Varying a minibinder against a CopG family regulator

The target is a CopG family transcriptional regulator from Cyanobacteriota, or possibly one domain of it. Its binding site consists of helices bearing hydrophobic and polar side chains, together with a loop.

Target sequence: MTITTVGRPRRNRLTDRVNYKLDRDIRGILSRIADRQGRTEGAQVEQTILFYEACQRLNHEGESITMDAINSKINQIWDELIANEESNRS

Starting binder, 92 residues: SEFLKILDKLLTMVDDGKIKTKEDLMISALKLAAEANKKGAGFSKILVRILVSGVAYDSDAGEEFDLNDKEFDELYNEAAKKYPEEAKYIPQ

The two are predicted to dock like this:
Amino acid sequence: MTITTVGRPRRNRLTDRVNYKLDRDIRGILSRIADRQGRTEGAQVEQTILFYEACQRLNHEGESITMDAINSKINQIWDELIANEESNRS
Amino acid sequence: SEFLKILDKLLTMVDDGKIKTKEDLMISALKLAAEANKKGAGFSKILVRILVSGVAYDSDAGEEFDLNDKEFDELYNEAAKKYPEEAKYIPQ
């Protein structure tokens, strides 16, 4: 199964352009994972961060770390980010 | 980052057909995590759980490798019985 990105469209959010120095071998791993998923490297960085956070939250909550649970938790993380943005716009 | 190196290796093994079943995945994850722990990586059983979930999540055949808690515990225990010397390097 080729997994497409799960979650809400995020195009109206602020983004930063960044320039990080990464270990060449670690960057190679990132590139291979991104290629498997049909993503740019930047999109893969975001997805990898969301994946790890979702797994940590599921673990702390005592929940199963299945694909569906991870996707659901990633959606919850996005809901929180969107809600915080709206709250901060007073 | 030993987690990402192991994840990449497991995904490559799935792509290459060297990992075909959930049992294959568990054994390979256990062995690689144990080898990393001999060098100080600090994998716990929960990090192995997350590693295995990562293979399912990032694999083209991901649903084939998706494990619920019961399946994970059963396969982890089976792999640990077959490879007790490796399993002892992985704290609960």

All structures and binding effects here are computed predictions, not measurements. Each round makes one replacement in the incumbent, the best binder so far.

1. What is the net effect of p.Asp66Phe on binding? A large predicted loss. Asp66, in a binder loop, rests against target Thr66 and Met67 and hydrogen-bonds to the latter's backbone. Phenylalanine's side chain cannot form that bond, a plausible cause, though the variant has no reliable pose to inspect.

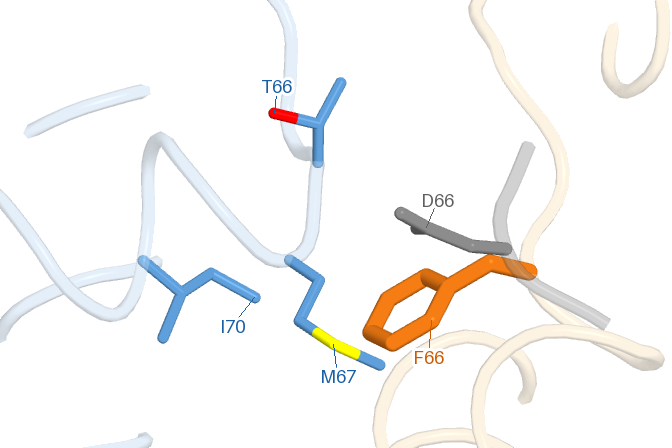
Close-up of p.Asp66Phe, with the old side chain gray, the new one orange, and target Thr66, Met67 and Ile70 blue. Only one of the repeated predictions is pictured each time, with dashes for its possible hydrogen bonds; a bond that most other predictions lack is treated as absent in the text.

2. Could you say whether the binder attaches better after p.Leu67Ala? No, it is predicted to attach less well. This loop leucine only grazes target Ile65 and Thr66, and the variant cannot be placed with confidence. Contacts do not explain the loss; perhaps leucine supports the binder's own loop.

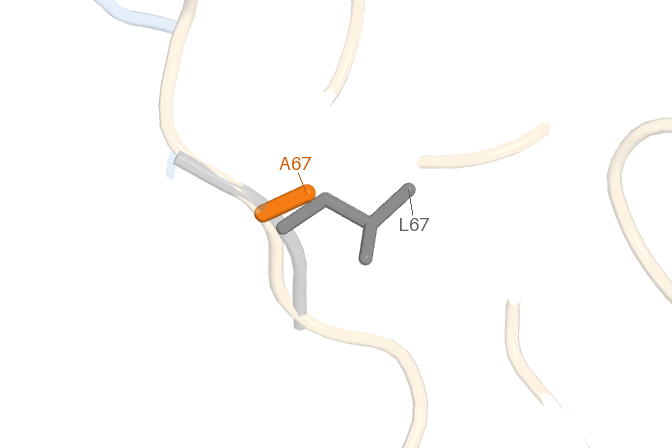
Close-up of p.Leu67Ala, with no target residue near enough to draw.

3. What happens to binding with p.Asp69Asn? It is predicted to improve greatly, and this variant becomes the incumbent. In binder helix 4, aspartate touches and hydrogen-bonds to target Ser64. Asparagine stays against that serine, bonds to it through its own backbone, and also bonds to the backbone of target Glu63. Its amide can donate hydrogen bonds and carries no charge, which probably suits this acidic spot.

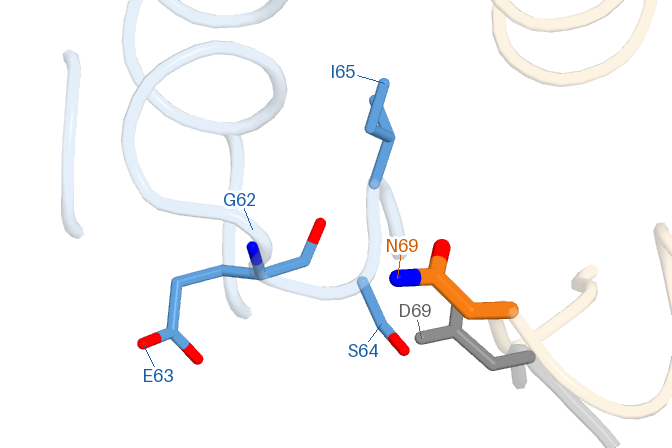
Close-up of p.Asp69Asn with target Gly62, Glu63, Ser64 and Ile65.

4. In your opinion, does p.Asn68Ser push affinity up or down? Neither direction, the prediction suggests. Both residues merely brush target Ser64 and Thr66 from the binder loop. Binder Asn69 gains a hydrogen bond to the backbone of target Ile65, without evident benefit, so the incumbent stays.

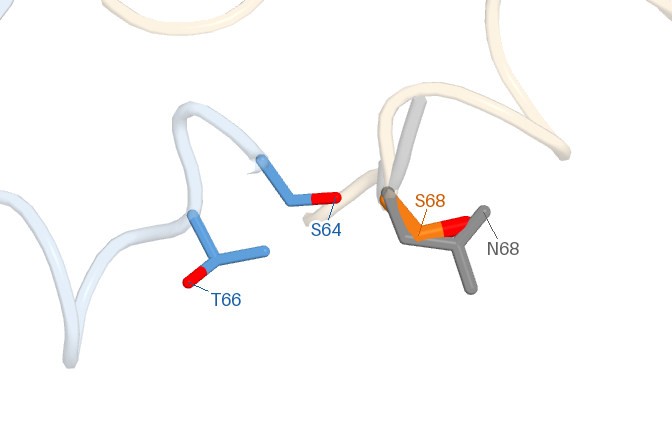
Close-up of p.Asn68Ser with target Ser64 and Thr66.

5. What is the net effect of altering the incumbent by p.Ala56Ser? No net effect on binding is predicted. Either small side chain in binder helix 3 sits against target Met67. An added contact between binder Leu47 and target Tyr52 makes no clear difference, and alanine is kept.

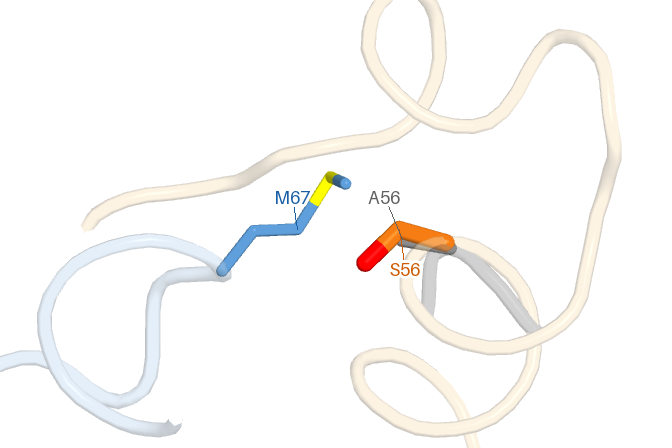
Close-up of p.Ala56Ser with target Met67.

6. Does the binder attach better after p.Ser53Ala? Yes, it is predicted to, and the replacement is carried forward. Serine in helix 3 hydrogen-bonds to the backbone of target Ile65, whereas alanine only skims target Phe51, Ile65 and Ile70. Binder Arg49 now bonds to that backbone instead, so the gain may come from removing a hydroxyl from greasy surroundings while its partner remains satisfied.

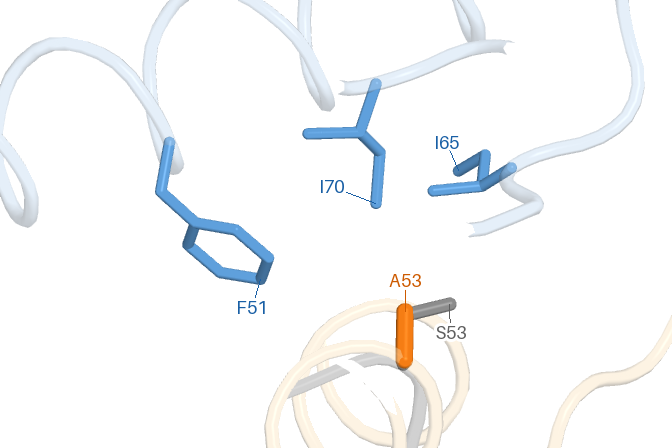
Close-up of p.Ser53Ala with target Phe51, Ile65 and Ile70.

7. What happens if we go with p.Asp8Val? Predicted binding gets much weaker. Aspartate in binder helix 1 lies against target Ile29 and forms a salt bridge with target Arg32. Valine touches target Ile29 and Ile33 but gives up the charge pairing, the likely cost. Binder Leu11 also loses contact with target Arg36, and binder Asp58 loses its backbone bond to target Gln37.

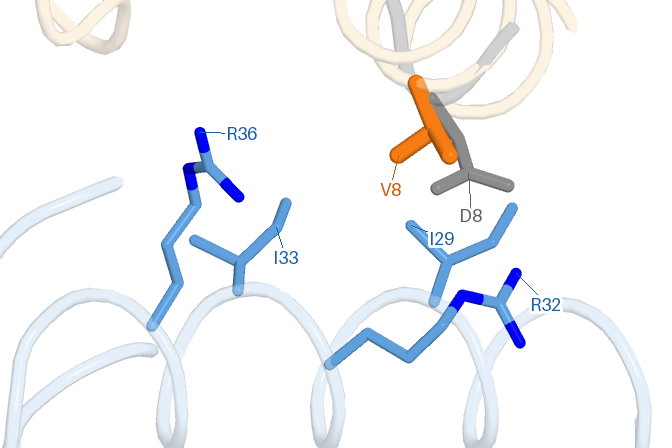
Close-up of p.Asp8Val with target Ile29, Arg32, Ile33 and Arg36.

8. Would you expect p.Asp8Glu to move affinity up or down? Neither, as modelled. Glutamate preserves the contact with target Ile29 and the salt bridge to target Arg32, and also leans on that arginine. Charge seems to matter more than length here. The incumbent keeps aspartate.

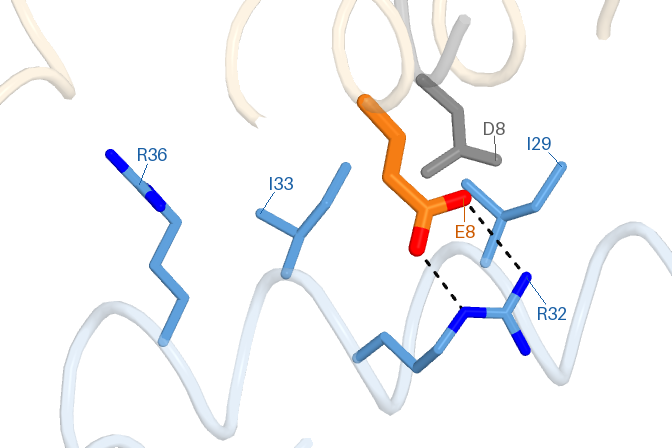
Close-up of p.Asp8Glu with target Ile29, Arg32, Ile33 and Arg36.

9. What is the net result of p.Leu67Pro? A large loss in predicted binding, with no dependable pose. Leucine's faint contact with target Ile65 and Thr66 cannot account for this. As with alanine, the binder loop may lose internal support, and proline's constrained backbone could distort it further.

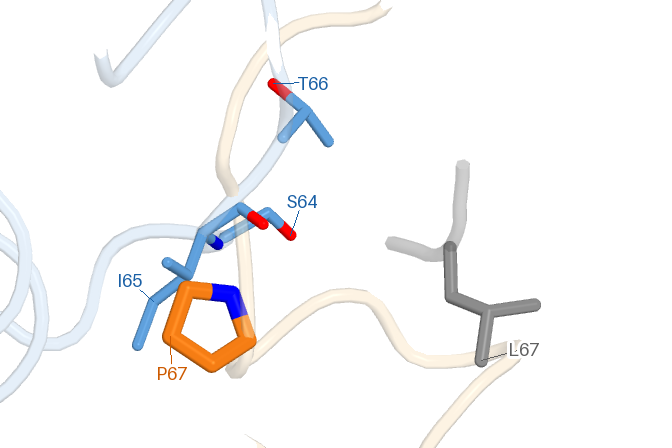
Close-up of p.Leu67Pro, laid onto the earlier design's pose, with target Ser64, Ile65 and Thr66.

10. Could you tell me whether p.Asn69Asp makes the binder attach better? No, it is expected to attach less well. The restored aspartate still touches and hydrogen-bonds to target Ser64, but the bond to the backbone of target Glu63 disappears. This agrees with round 3 in favoring the neutral amide, which stays.

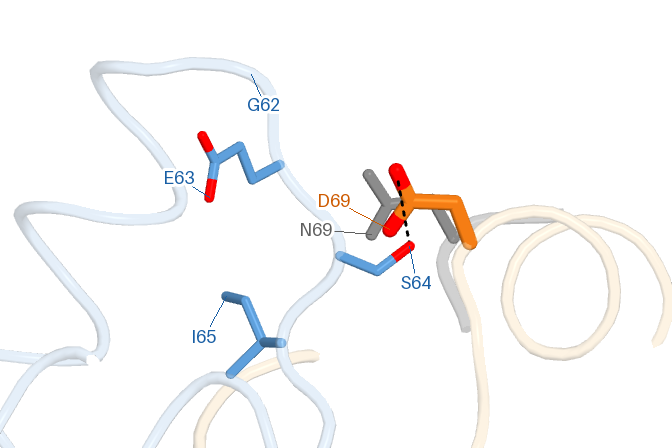
Close-up of p.Asn69Asp with target Gly62, Glu63, Ser64 and Ile65.

11. What becomes of binding with p.Glu63Ile? The prediction is roughly unchanged, and the replacement is not kept. Whether charged or hydrophobic, this binder loop residue hardly reaches target Met67, which may be why its chemistry matters little.

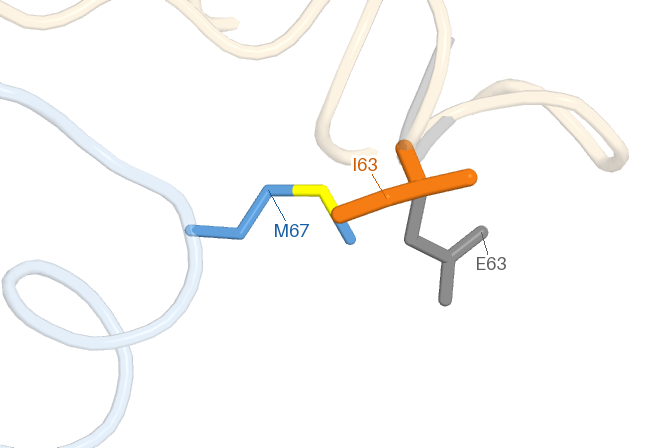
Close-up of p.Glu63Ile with target Met67.

12. Does p.Asp58Phe push affinity up or down, in your view? Up, by prediction, giving a new incumbent. Aspartate in helix 3 offers only a hydrogen bond from its backbone to target Gln37. Phenylalanine keeps this and settles against target Ile33, Gln37 and Phe51, apparently covering a largely hydrophobic patch. Binder Leu4, Leu11 and Ile50 also gain contacts with target Ile29, Ile33 and Tyr52, respectively.

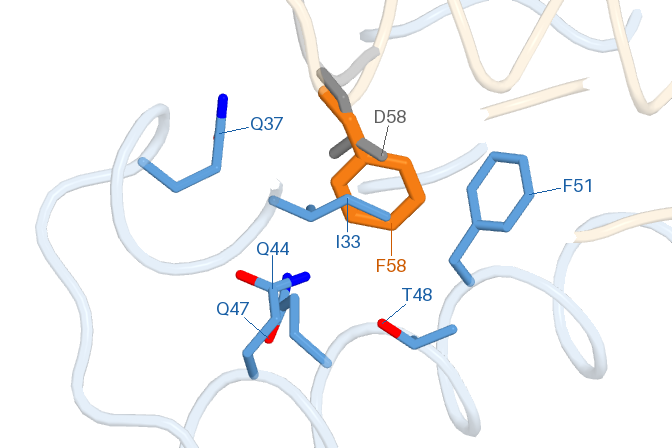
Close-up of p.Asp58Phe with target Ile33, Gln37, Gln47 and Phe51.

13. What net effect does p.Asp15Pro have? Essentially none on computed binding, so the incumbent stands. Aspartate in helix 1 forms a salt bridge with target Arg36, while proline makes no lasting contact, and binder Leu11 loses touch with that arginine too. This bridge appears more dispensable than the one to target Arg32.

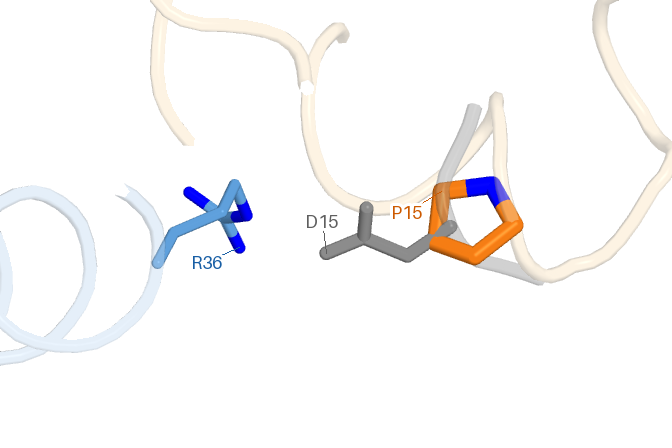
Close-up of p.Asp15Pro with target Arg36.

14. Would you say the binder attaches better after p.Asp66Asn? No, about as before in the prediction, and aspartate stays. Asparagine gives up contact with target Thr66 but still touches target Met67 and bonds to its backbone. Taken with round 1, this suggests that a compact hydrogen-bonding group matters more than charge.

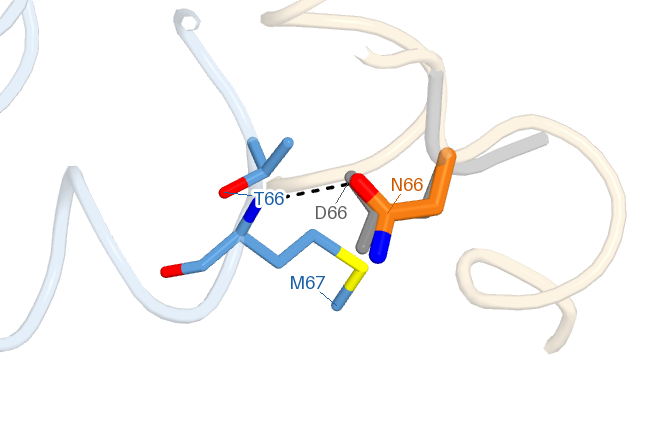
Close-up of p.Asp66Asn with target Thr66 and Met67.

15. What happens to binding if we choose p.Gly54Phe? It is predicted to weaken. Glycine in helix 3 scarcely meets target Phe51, whereas the new ring presses on target Ile33, Thr48 and Phe51. However, binder Ile50 and Ala53 lose their contacts with target Phe51, and binder Leu4 shifts from target Ile29 to Ile26. The bulk probably disrupts an already close fit.

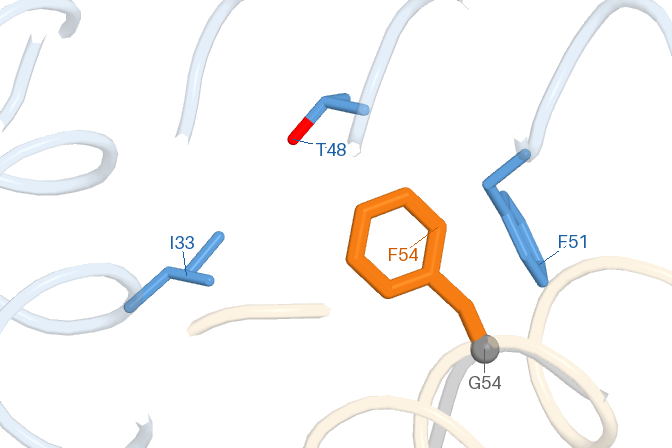
Close-up of p.Gly54Phe with target Ile33, Thr48 and Phe51.

16. Which way do you think p.Phe58Tyr moves affinity? Neither way, it seems from the prediction. Tyrosine retains phenylalanine's contacts and adds a hydrogen bond to target Gln47. Meanwhile, binder Leu11 loses target Ile33, and binder Ala53 trades target Phe51 for Ile65. These changes may cancel, and phenylalanine remains.

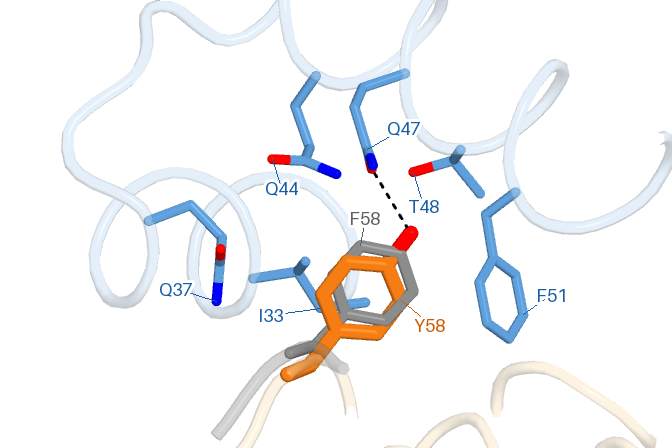
Close-up of p.Phe58Tyr with target Ile33, Gln37, Gln47 and Phe51.

17. What is the net effect of p.Ile50Arg? A net loss in predicted binding. Isoleucine in helix 3 nestles against target Phe51, Tyr52 and Cys55. Arginine keeps the cysteine contact and touches and hydrogen-bonds to target Gln56, but leaves the aromatic rings. Binder Ile46 loses target Asn59, and binder Ala53 moves from target Phe51 to Ile65. Lost hydrophobic packing probably outweighs the polar gains, which include a salt bridge from binder Asp8 to target Arg36.

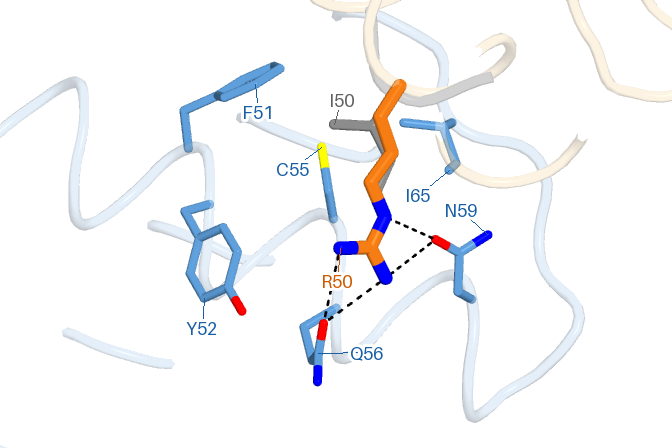
Close-up of p.Ile50Arg with target Phe51, Tyr52, Cys55 and Gln56.

18. Could you say whether the binder holds on better with p.Arg49Gln? No, its modelled binding is about the same, so arginine stays. Glutamine in helix 3 still lies against target Ile65 but lacks arginine's hydrogen bond to that residue's backbone. The bond thus seems dispensable, and is unlikely to explain round 6 by itself.

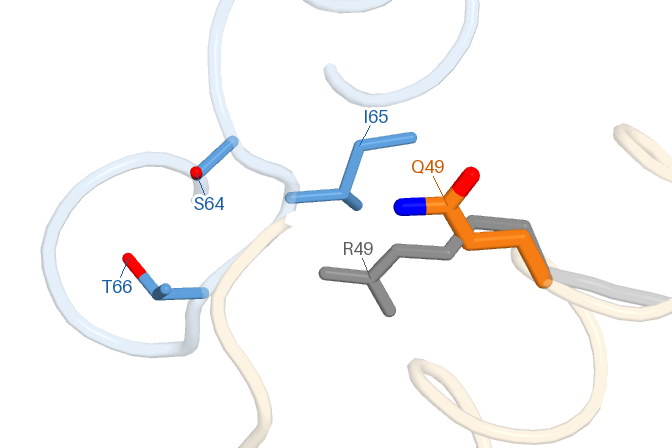
Close-up of p.Arg49Gln with target Ser64, Ile65 and Thr66.

The best design overall combines p.Ser53Ala, p.Asp58Phe and p.Asp69Asn. It is predicted to bind far better than the starting binder, and its interface is modelled with confidence.

Final sequence: SEFLKILDKLLTMVDDGKIKTKEDLMISALKLAAEANKKGAGFSKILVRILVAGVAYFSDAGEEFDLNNKEFDELYNEAAKKYPEEAKYIPQ

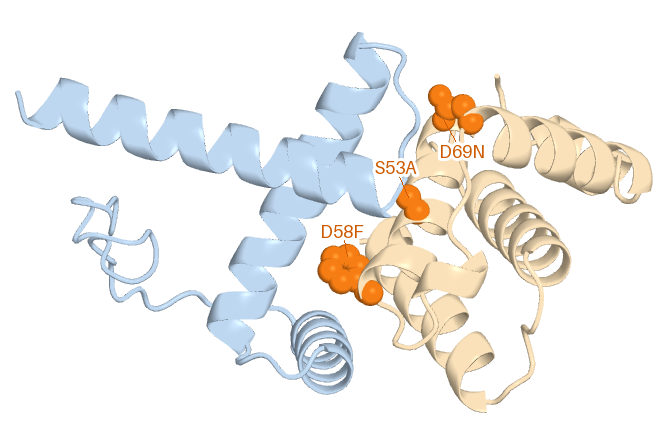
The whole final complex, with the target pale blue, the binder pale orange, and side chains that differ from the start as orange spheres.

What does this target want from a binder? The predictions favor a mostly hydrophobic face on binder helix 3, fitted around target Phe51. That means a nonpolar side chain such as isoleucine at binder position 50, alanine at 53, glycine at 54, and phenylalanine or tyrosine at 58. Binder Tyr57, never varied, also lies on this surface and hydrogen-bonds to target Gln47 and Asn71.

Around that face, the predictions favor an acidic residue at binder position 8 to pair with target Arg32. Along the target's loop and adjoining Met67, they favor side chains that bond to the backbone: aspartate or asparagine at binder position 66, and asparagine at 69. Binder Leu67 is worth keeping despite its slight contact, while binder positions 15, 49, 56, 63 and 68 tolerate the replacements tried. The changes to avoid in the binder, as modelled, are valine at 8, arginine at 50, a bulky ring at 54 or 66, alanine or proline at 67, and aspartate at 69.